Editing a nanobody against an Aeromonas hydrophila AMP-binding enzyme

The target is an AMP-binding enzyme from Aeromonas hydrophila, possibly just one domain of it.

Target sequence: SWGENIQPETIEQRLVDHPAVAQALVVPMPSDEWGQRPAAFIDWHGEPVPDSELAAWIRNALPGFMVPDHWLPWPDLGGNLKPSRQRLGKIAQQQTTRARQAE

The site spans a helix carrying Q13 to D17, the loop through H18 and P19, the strand from A22 to L25, the stretch around H45, and a helix bearing W57.

The binder is a 122-residue nanobody, starting from this sequence: QVQLVESGGGLVQAGGSLRLSCAASGSISDFRAMGWYRQAPGKQRELVAVITSDGKILYADSVEGRSTISSDNAKNTVYLQLSSLKPEDTAVYYCNAKEPRNAATRETDSYWGQGTQVTVSS

Predicted starting complex, target first:
């Protein structure tokens, strides 16, 4: 689970080591399994790579429970807003709600 | 601005070997990671090998066992030795360098070389 053994900065550092990744922030997101799981927001240098490639990239260096369940595009925050874990966490919660409603 | 220049590509017969070099205009010890990608015609650019500043190395499955990445900090150069080359290895090979994440902006800079062509004939 999120709160026991996951340091979001560890996942973020592994993600930004990937050449295609410009920025990454990892936040908790509701899961059907056990409360909250990592979700990653990715800002790209150019063309994105598939989520499965990033998942394998994480798995190569980190335990499997640290692999994010959700991969989200970097939101448009406007020119004056800085990204933060709190702000992106709220966006992730909103996206979970929208996805469930669309089903 | 960091510049990366690849060399060592060329035409080689299947089963042969090449050593690619990536010379950096600055100190490679300042990067968080350096590595190699390749792009064949009509395909997406794919990872080949990466070495991080903490010594971890990742090889793509397609070249594992046939490639070796190394660095020489004194020469500011990263190398990729390819052996047992196959026609499927034909691609433009690009060097990449990643700076540490900026503490204030959380951004990382990614620098790419111009690429060096490797062509493997059967």
């Amino acid at each position: 689970s999120w709160g026991e053994n996951i340091q979001p900065e560890t996942i973020e550092q592994r993600l930004v080591d990937h050449p295609a990744v410009a920025q990454a922030l990892v936040v908790p997101m509701p899961s059907d399994e056990w409360g909250q799981r990592p979700a990653a927001f990715i800002d790209w240098h150019g063309e994105p790579v598939p989520d499965s490639e990033l998942a394998a990239w994480i798995r190569n260096a980190l335990p499997g429970f640290m692999v994010p369940d959700h991969w989200l595009p970097w939101p448009d925050l406007g020119g004056n807003l800085k990204p933060s874990r709190q702000r992106l966490g709220k966006i992730a919660q909103q996206q979970t709600t929208r996805a469930r409603q669309a089903e | 601005q960091v510049q990366l220049v690849e060399s060592g590509g060329g035409l080689v017969q299947a089963g042969g070997s090449l050593r690619l070099s990536c010379a950096a205009s600055g100190s490679i010890s300042d990067f968080r990671a350096m590595g190699w990608y390749r792009q064949a015609p009509g395909k997406q650019r794919e990872l080949v090998a990466v070495i991080t500043s903490d010594g971890k190395i990742l090889y793509a499955d397609s070249v594992e066992g046939r490639s070796t990445i190394s660095s020489d900090n004194a020469k500011n150069t990263v190398y990729l030795q390819l052996s047992s080359l196959k026609p499927e290895d034909t691609a433009v090979y690009y060097c990449n360098a990643k700076e540490p994440r900026n503490a204030a902006t959380r951004e990382t800079d990614s620098y790419w070389g111009q690429g060096t062509q490797v062509t493997v004939s059967s």

Numbering is sequential along each chain and follows no antibody scheme. All structures and outcomes here are computed predictions, and none has been checked by experiment. Edits always name binder residues, and each trial is compared with the baseline, the best design up to that point.

Trial 1. In CDR1, R32 lies against target Q13 and forms a salt bridge with target D17. What does R32P do? Result: Predicted affinity decreases, and the variant cannot be placed reliably. Proline has no charge to offer D17 and restricts the backbone, and either could explain the loss.

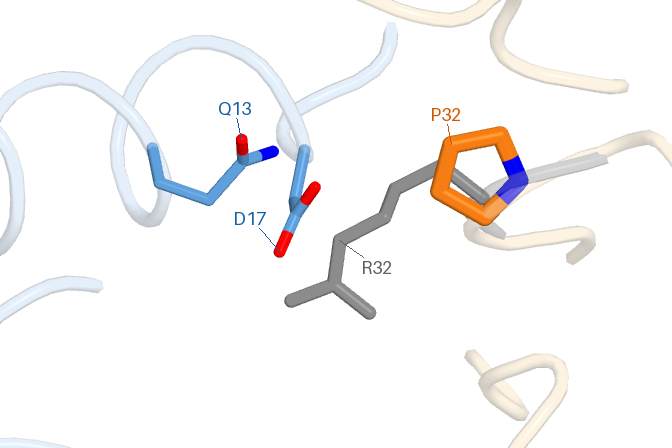
R32P overlaid on the baseline pose near target Q13 and D17, with the old side chain gray, the new one orange and target residues blue. Each close-up shows one of several predicted models, with close polar atoms joined by dashes; a bond that most other predictions lack is treated as absent in the text.

Trial 2. In CDR3, R101 pairs with target E12, while T108 touches target V16 and hydrogen-bonds with V21, A22 and H45. How does R101Y/T108F fare? Result: It underperforms in silico, with no dependable pose. Losing the charge pair or replacing threonine's small polar side chain with a ring could be responsible.

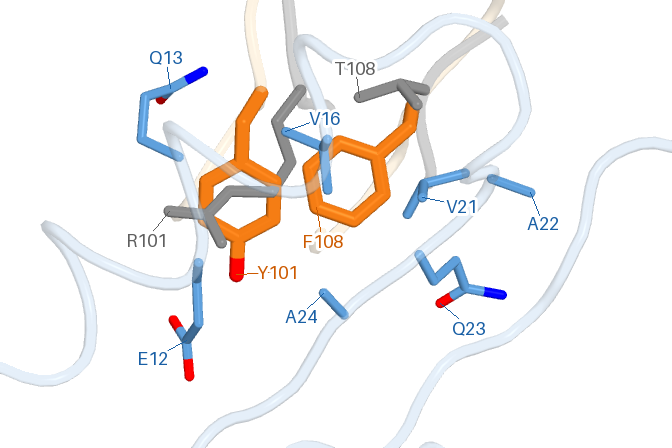
R101Y/T108F with target E12, V16, V21 and A22.

Trial 3. Binder N96 rests on target P19, and T108 bonds to the backbone of target V21 and A22. What follows from N96R/T108N? Result: Computed binding goes down, and the pose is uncertain. Arginine may crowd P19, or asparagine may miss the hydrogen-bond geometry of threonine.

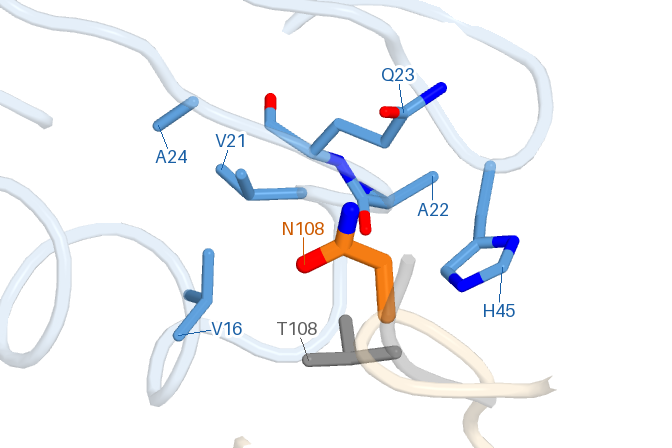
T108N overlaid on the baseline pose near target V16, V21, A22 and H45.

Trial 4. In CDR2, V50 contacts target W57, and T52 only grazes target D17. What happens with V50I/T52S? Result: The pair outperforms in silico and becomes the baseline. I50 reaches target P19 as well as W57, and S52 hydrogen-bonds to target R14. Framework residues Y37 and L47 engage target E53, while R32 loses Q13 and R101 loses its salt bridge. Fuller nonpolar packing and the new hydrogen bond may both contribute.

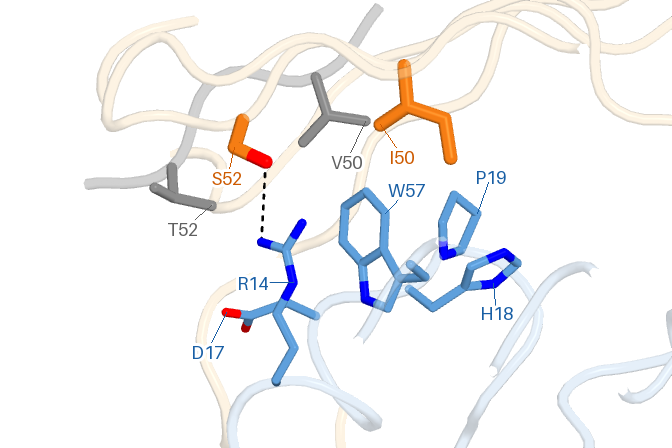
V50I/T52S with target R14, D17, P19 and W57.

Trial 5. In CDR3, S110 touches target P19 and H45, hydrogen-bonding to the backbone of P19 and, through its own backbone, to H45. What is the effect of S110A? Result: Predicted affinity increases sharply, and the edit is kept. A110 retains both packing contacts without those hydrogen bonds, and binder Y37 settles against target E53. A methyl group probably suits the space between two rings better than a hydroxyl, which is costly to strip of water.

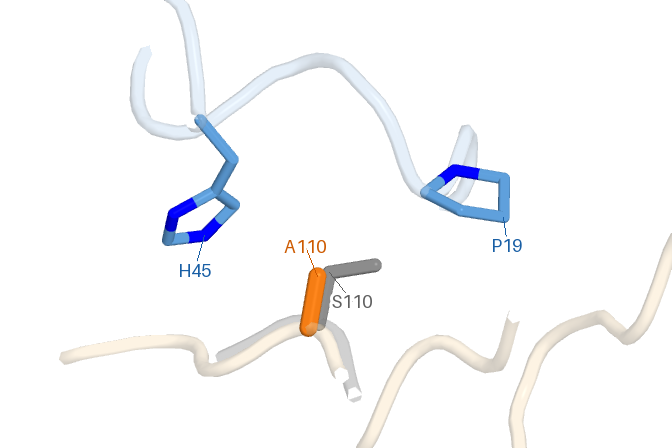
S110A with target P19 and H45.

Trial 6. In CDR2, K56 lies along target N60 and A61. How does K56F compare? Result: It is predicted to be strongly deleterious, and no trustworthy pose emerges. This helix surface may need a flexible chain with a charged tip more than a rigid ring.

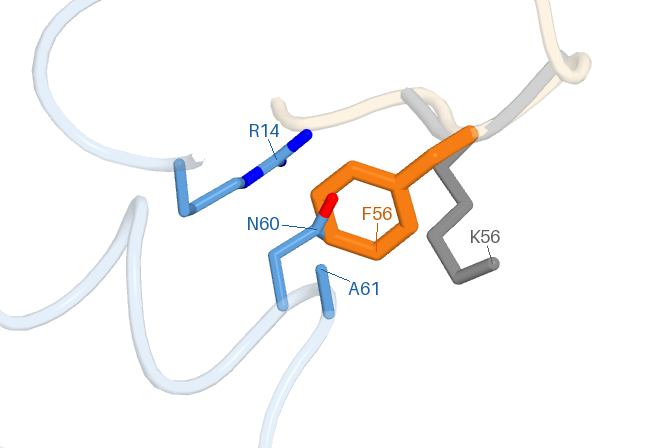
K56F overlaid on the baseline pose near target N60 and A61.

Trial 7. In CDR3, K98 hydrogen-bonds to the backbone of target V16, H18 and V21 and lies against D17, H18 and P19, while D109 brushes target H45. What comes of K98Y/D109L? Result: Computed binding goes down steeply, leaving the placement unclear. Tyrosine is unlikely to reproduce lysine's bonds to the backbone carbonyls, though leucine may share the blame.

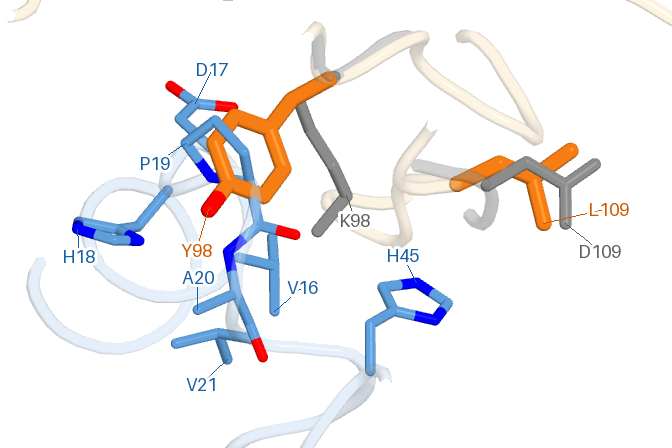
K98Y/D109L overlaid on the baseline pose near target V16, H18, V21 and H45.

Trial 8. Binder I50 now touches target H18 and W57, and L58 in CDR2 touches target A56 and W57. What does I50F/L58F bring? Result: It is predicted to destabilize the complex. F50 trades H18 for P19, F58 adds N60, and binder R32, Y37 and L47 pick up contacts. However, Y37 loses its hydrogen bond to target H18 and its packing against E53, and A110 leaves P19. The rings seem to shift the interface, so added contact need not mean a better fit.

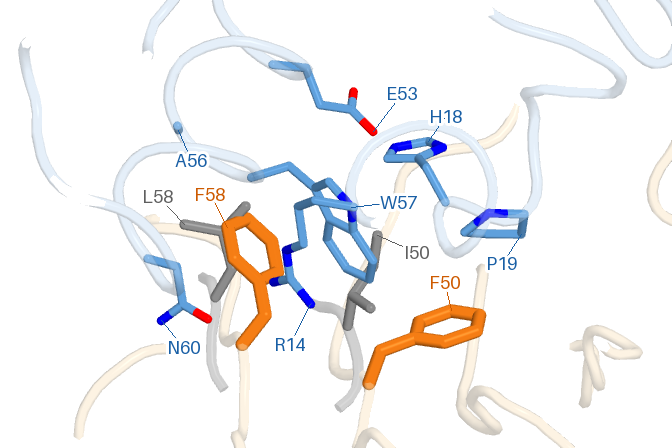
I50F/L58F with target H18, P19, A56, W57 and N60.

Trial 9. Binder R32 pairs with target D17, and L58 covers target A56 and W57. Where does R32I/L58V lead? Result: It underperforms badly in silico and has no settled pose. As in trial 1, the salt bridge is no longer possible, and valine may also be too short to cover W57.

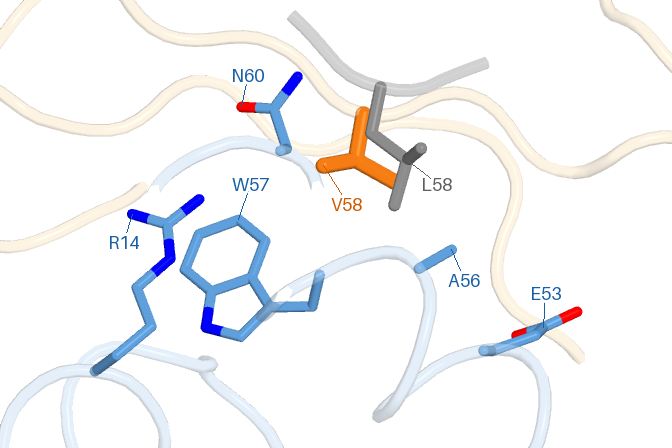
L58V with target A56, W57 and N60.

Trial 10. Binder I50 sits against target H18 and W57, and S52 bonds to target R14. What about I50L/S52N? Result: Predicted affinity decreases greatly, and the docking is unresolved. Leucine branches differently and asparagine is larger than serine, so either could spoil a close fit.

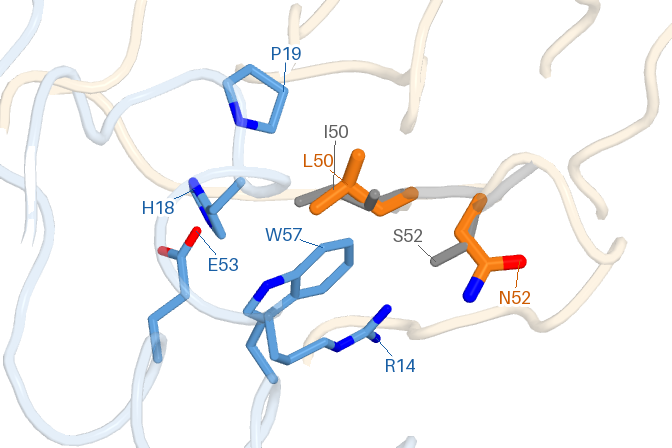
I50L/S52N overlaid on the baseline pose near target R14, H18 and W57.

Trial 11. Binder K56 contacts target N60 and A61, and T108 hydrogen-bonds with target A22 and H45. How does K56F/T108Y do? Result: The pair is predicted to destabilize the complex severely, with no credible pose. K56F causes a large predicted loss alone, so this says little about tyrosine at 108.

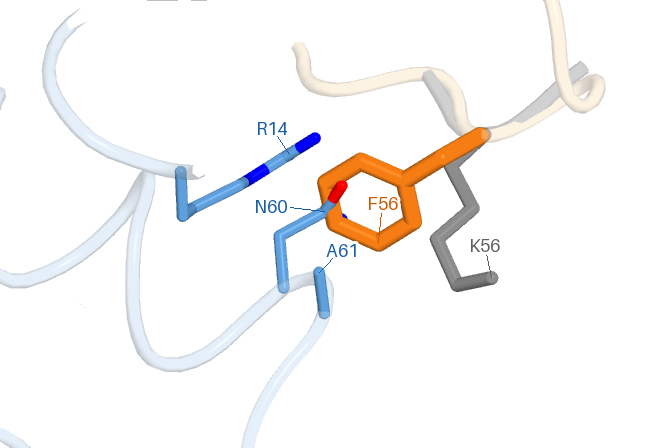
K56F overlaid on the baseline pose near target R14, N60 and A61.

Trial 12. In CDR1, A33 touches target P19 and W57, while binder S52 bonds to target R14. What does A33F/S52R change? Result: Computed binding goes down a long way, and the arrangement is in doubt. Both edits add bulk where small residues already reach the target, and arginine may also repel R14.

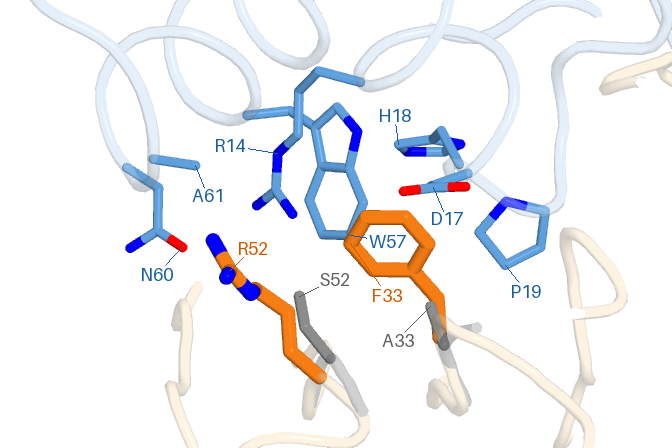
A33F/S52R overlaid on the baseline pose near target R14, P19 and W57.

Trial 13. Binder K98 bonds to the backbone of target V16, H18 and V21. What happens when K98R swaps one positive residue for another? Result: The edit is predicted to be highly deleterious, and the variant finds no firm placement. Charge alone appears insufficient: the carbonyls probably fit lysine's compact ammonium group better than arginine's broad, flat guanidinium.

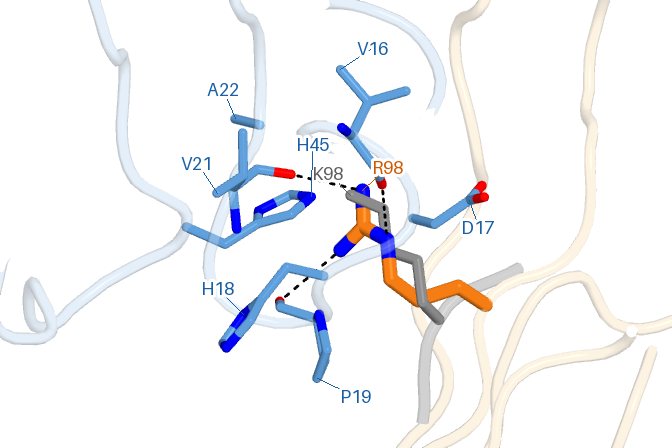
K98R with target V16, H18, P19 and V21.

Trial 14. Binder S52 hydrogen-bonds to target R14. What if S52T restores the starting residue? Result: Predicted affinity decreases substantially, and the pose becomes unreliable. Threonine keeps the hydroxyl, so its extra methyl probably crowds the site or turns the hydroxyl away. This isolates the value of serine in the present baseline.

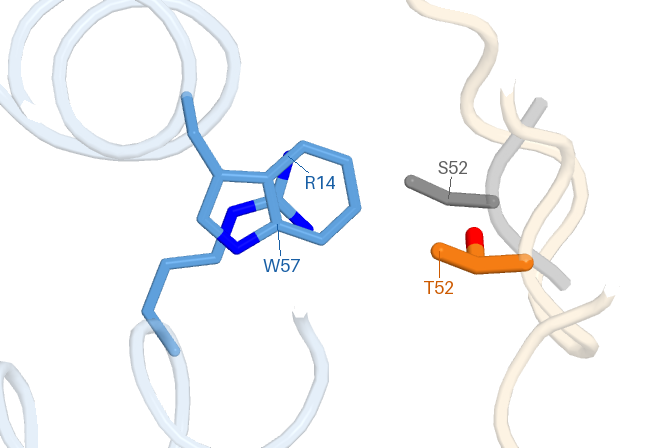
S52T with target R14 and W57.

Trial 15. Binder L58 meets target A56 and W57, and K98 reaches into the target's V16 to V21 turn. How does L58I/K98T perform? Result: It underperforms by a wide margin in silico, without a convincing pose. Threonine is probably too short to reach the carbonyls, and isoleucine's effect cannot be separated out.

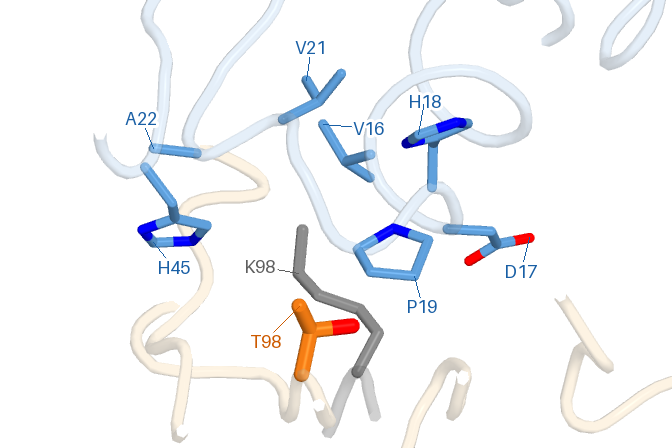
K98T with target V16, H18, P19 and V21.

Trial 16. Binder I50 contacts target H18 and W57, and T108 bonds with target A22 and H45. What does I50V/T108V yield? Result: Computed binding goes down heavily, and the orientation is uncertain. Valine removes a carbon at 50 and the hydroxyl at 108, so weaker packing or lost hydrogen bonding could account for it.

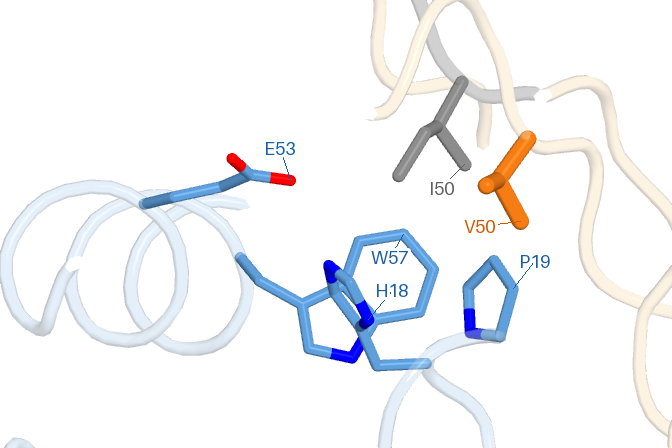
I50V with target H18, P19 and W57.

Trial 17. Binder K56 and L58 lie along the target helix, touching A56, W57, N60 and A61 between them. What is the effect of K56F/L58Y? Result: The pair is predicted to be very deleterious, and no pose can be trusted. K56F could explain this by itself, and tyrosine does not rescue it.

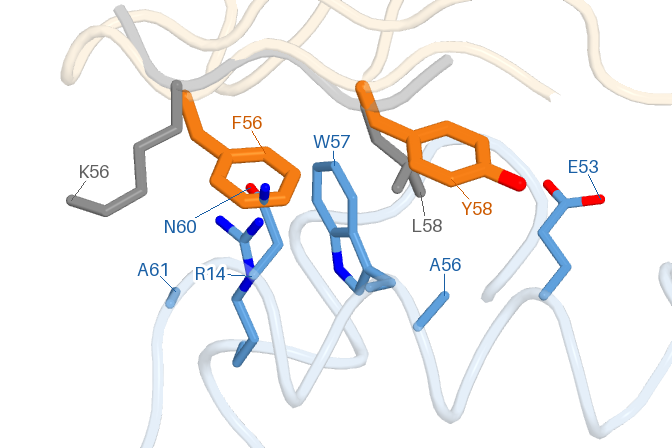
K56F/L58Y overlaid on the baseline pose near target A56, W57, N60 and A61.

Trial 18. In CDR3, neither A103 nor E107 makes lasting contact with the target in this baseline. What does A103G/E107R do? Result: It is predicted to stabilize the complex and is carried forward. R107 lies against target Q23 and forms a salt bridge with D43, and binder R106 also meets Q23. Reversing the charge near an aspartate is the likely reason, although G103, still out of contact, could help through loop flexibility.

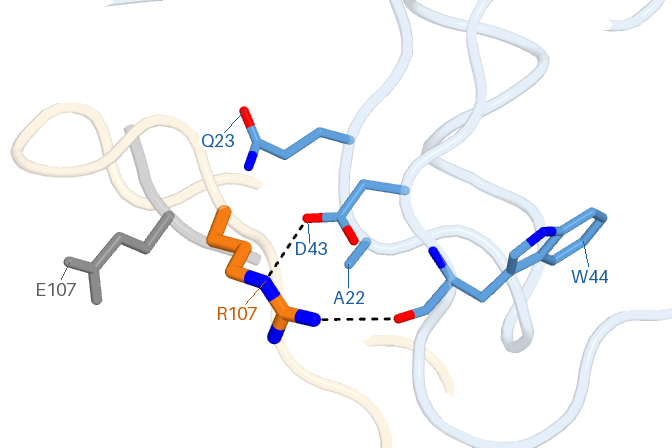
E107R with target Q23 and D43.

The best design overall carries V50I/T52S/A103G/E107R/S110A. It far outperforms the start in silico, and its predicted interface is moderately confident.

Final sequence: QVQLVESGGGLVQAGGSLRLSCAASGSISDFRAMGWYRQAPGKQRELVAIISSDGKILYADSVEGRSTISSDNAKNTVYLQLSSLKPEDTAVYYCNAKEPRNGATRRTDAYWGQGTQVTVSS

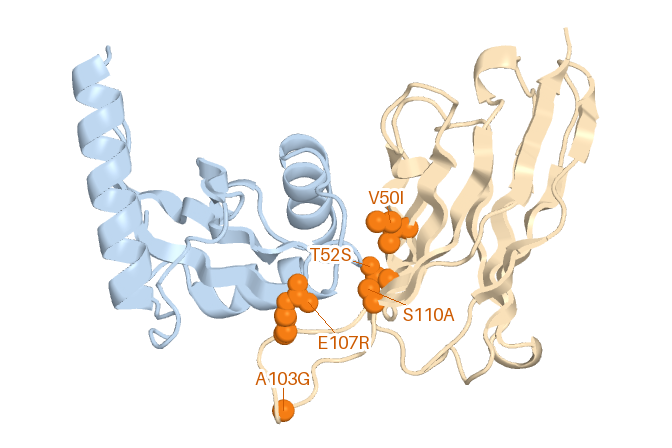
The whole final complex, with the target pale blue, the binder pale orange and side chains that differ from the start as orange spheres.

What does this target want from a binder? The predictions favor close fit around its P19 loop and W57 helix. Single edits give the clearest support to lysine at binder 98 for the loop's carbonyls, alanine at 110 between target P19 and H45, serine at 52 for target R14, and lysine at 56 along target N60 and A61. They also favor keeping R32 opposite target D17.

Paired edits suggest, less firmly, aliphatic I50 and L58 against target W57, a small residue at 33, threonine at 108 for the target's strand backbone, and arginine at 107 for target D43. Framework Y37 adds modelled hydrogen bonds to target H18 and E53.

The predictions argue against crowding these positions with aromatic rings, since every variant that introduces one underperforms, though most carry a second edit. They also warn against assuming that similar residues are interchangeable: K98R and S52T each bring a large predicted loss.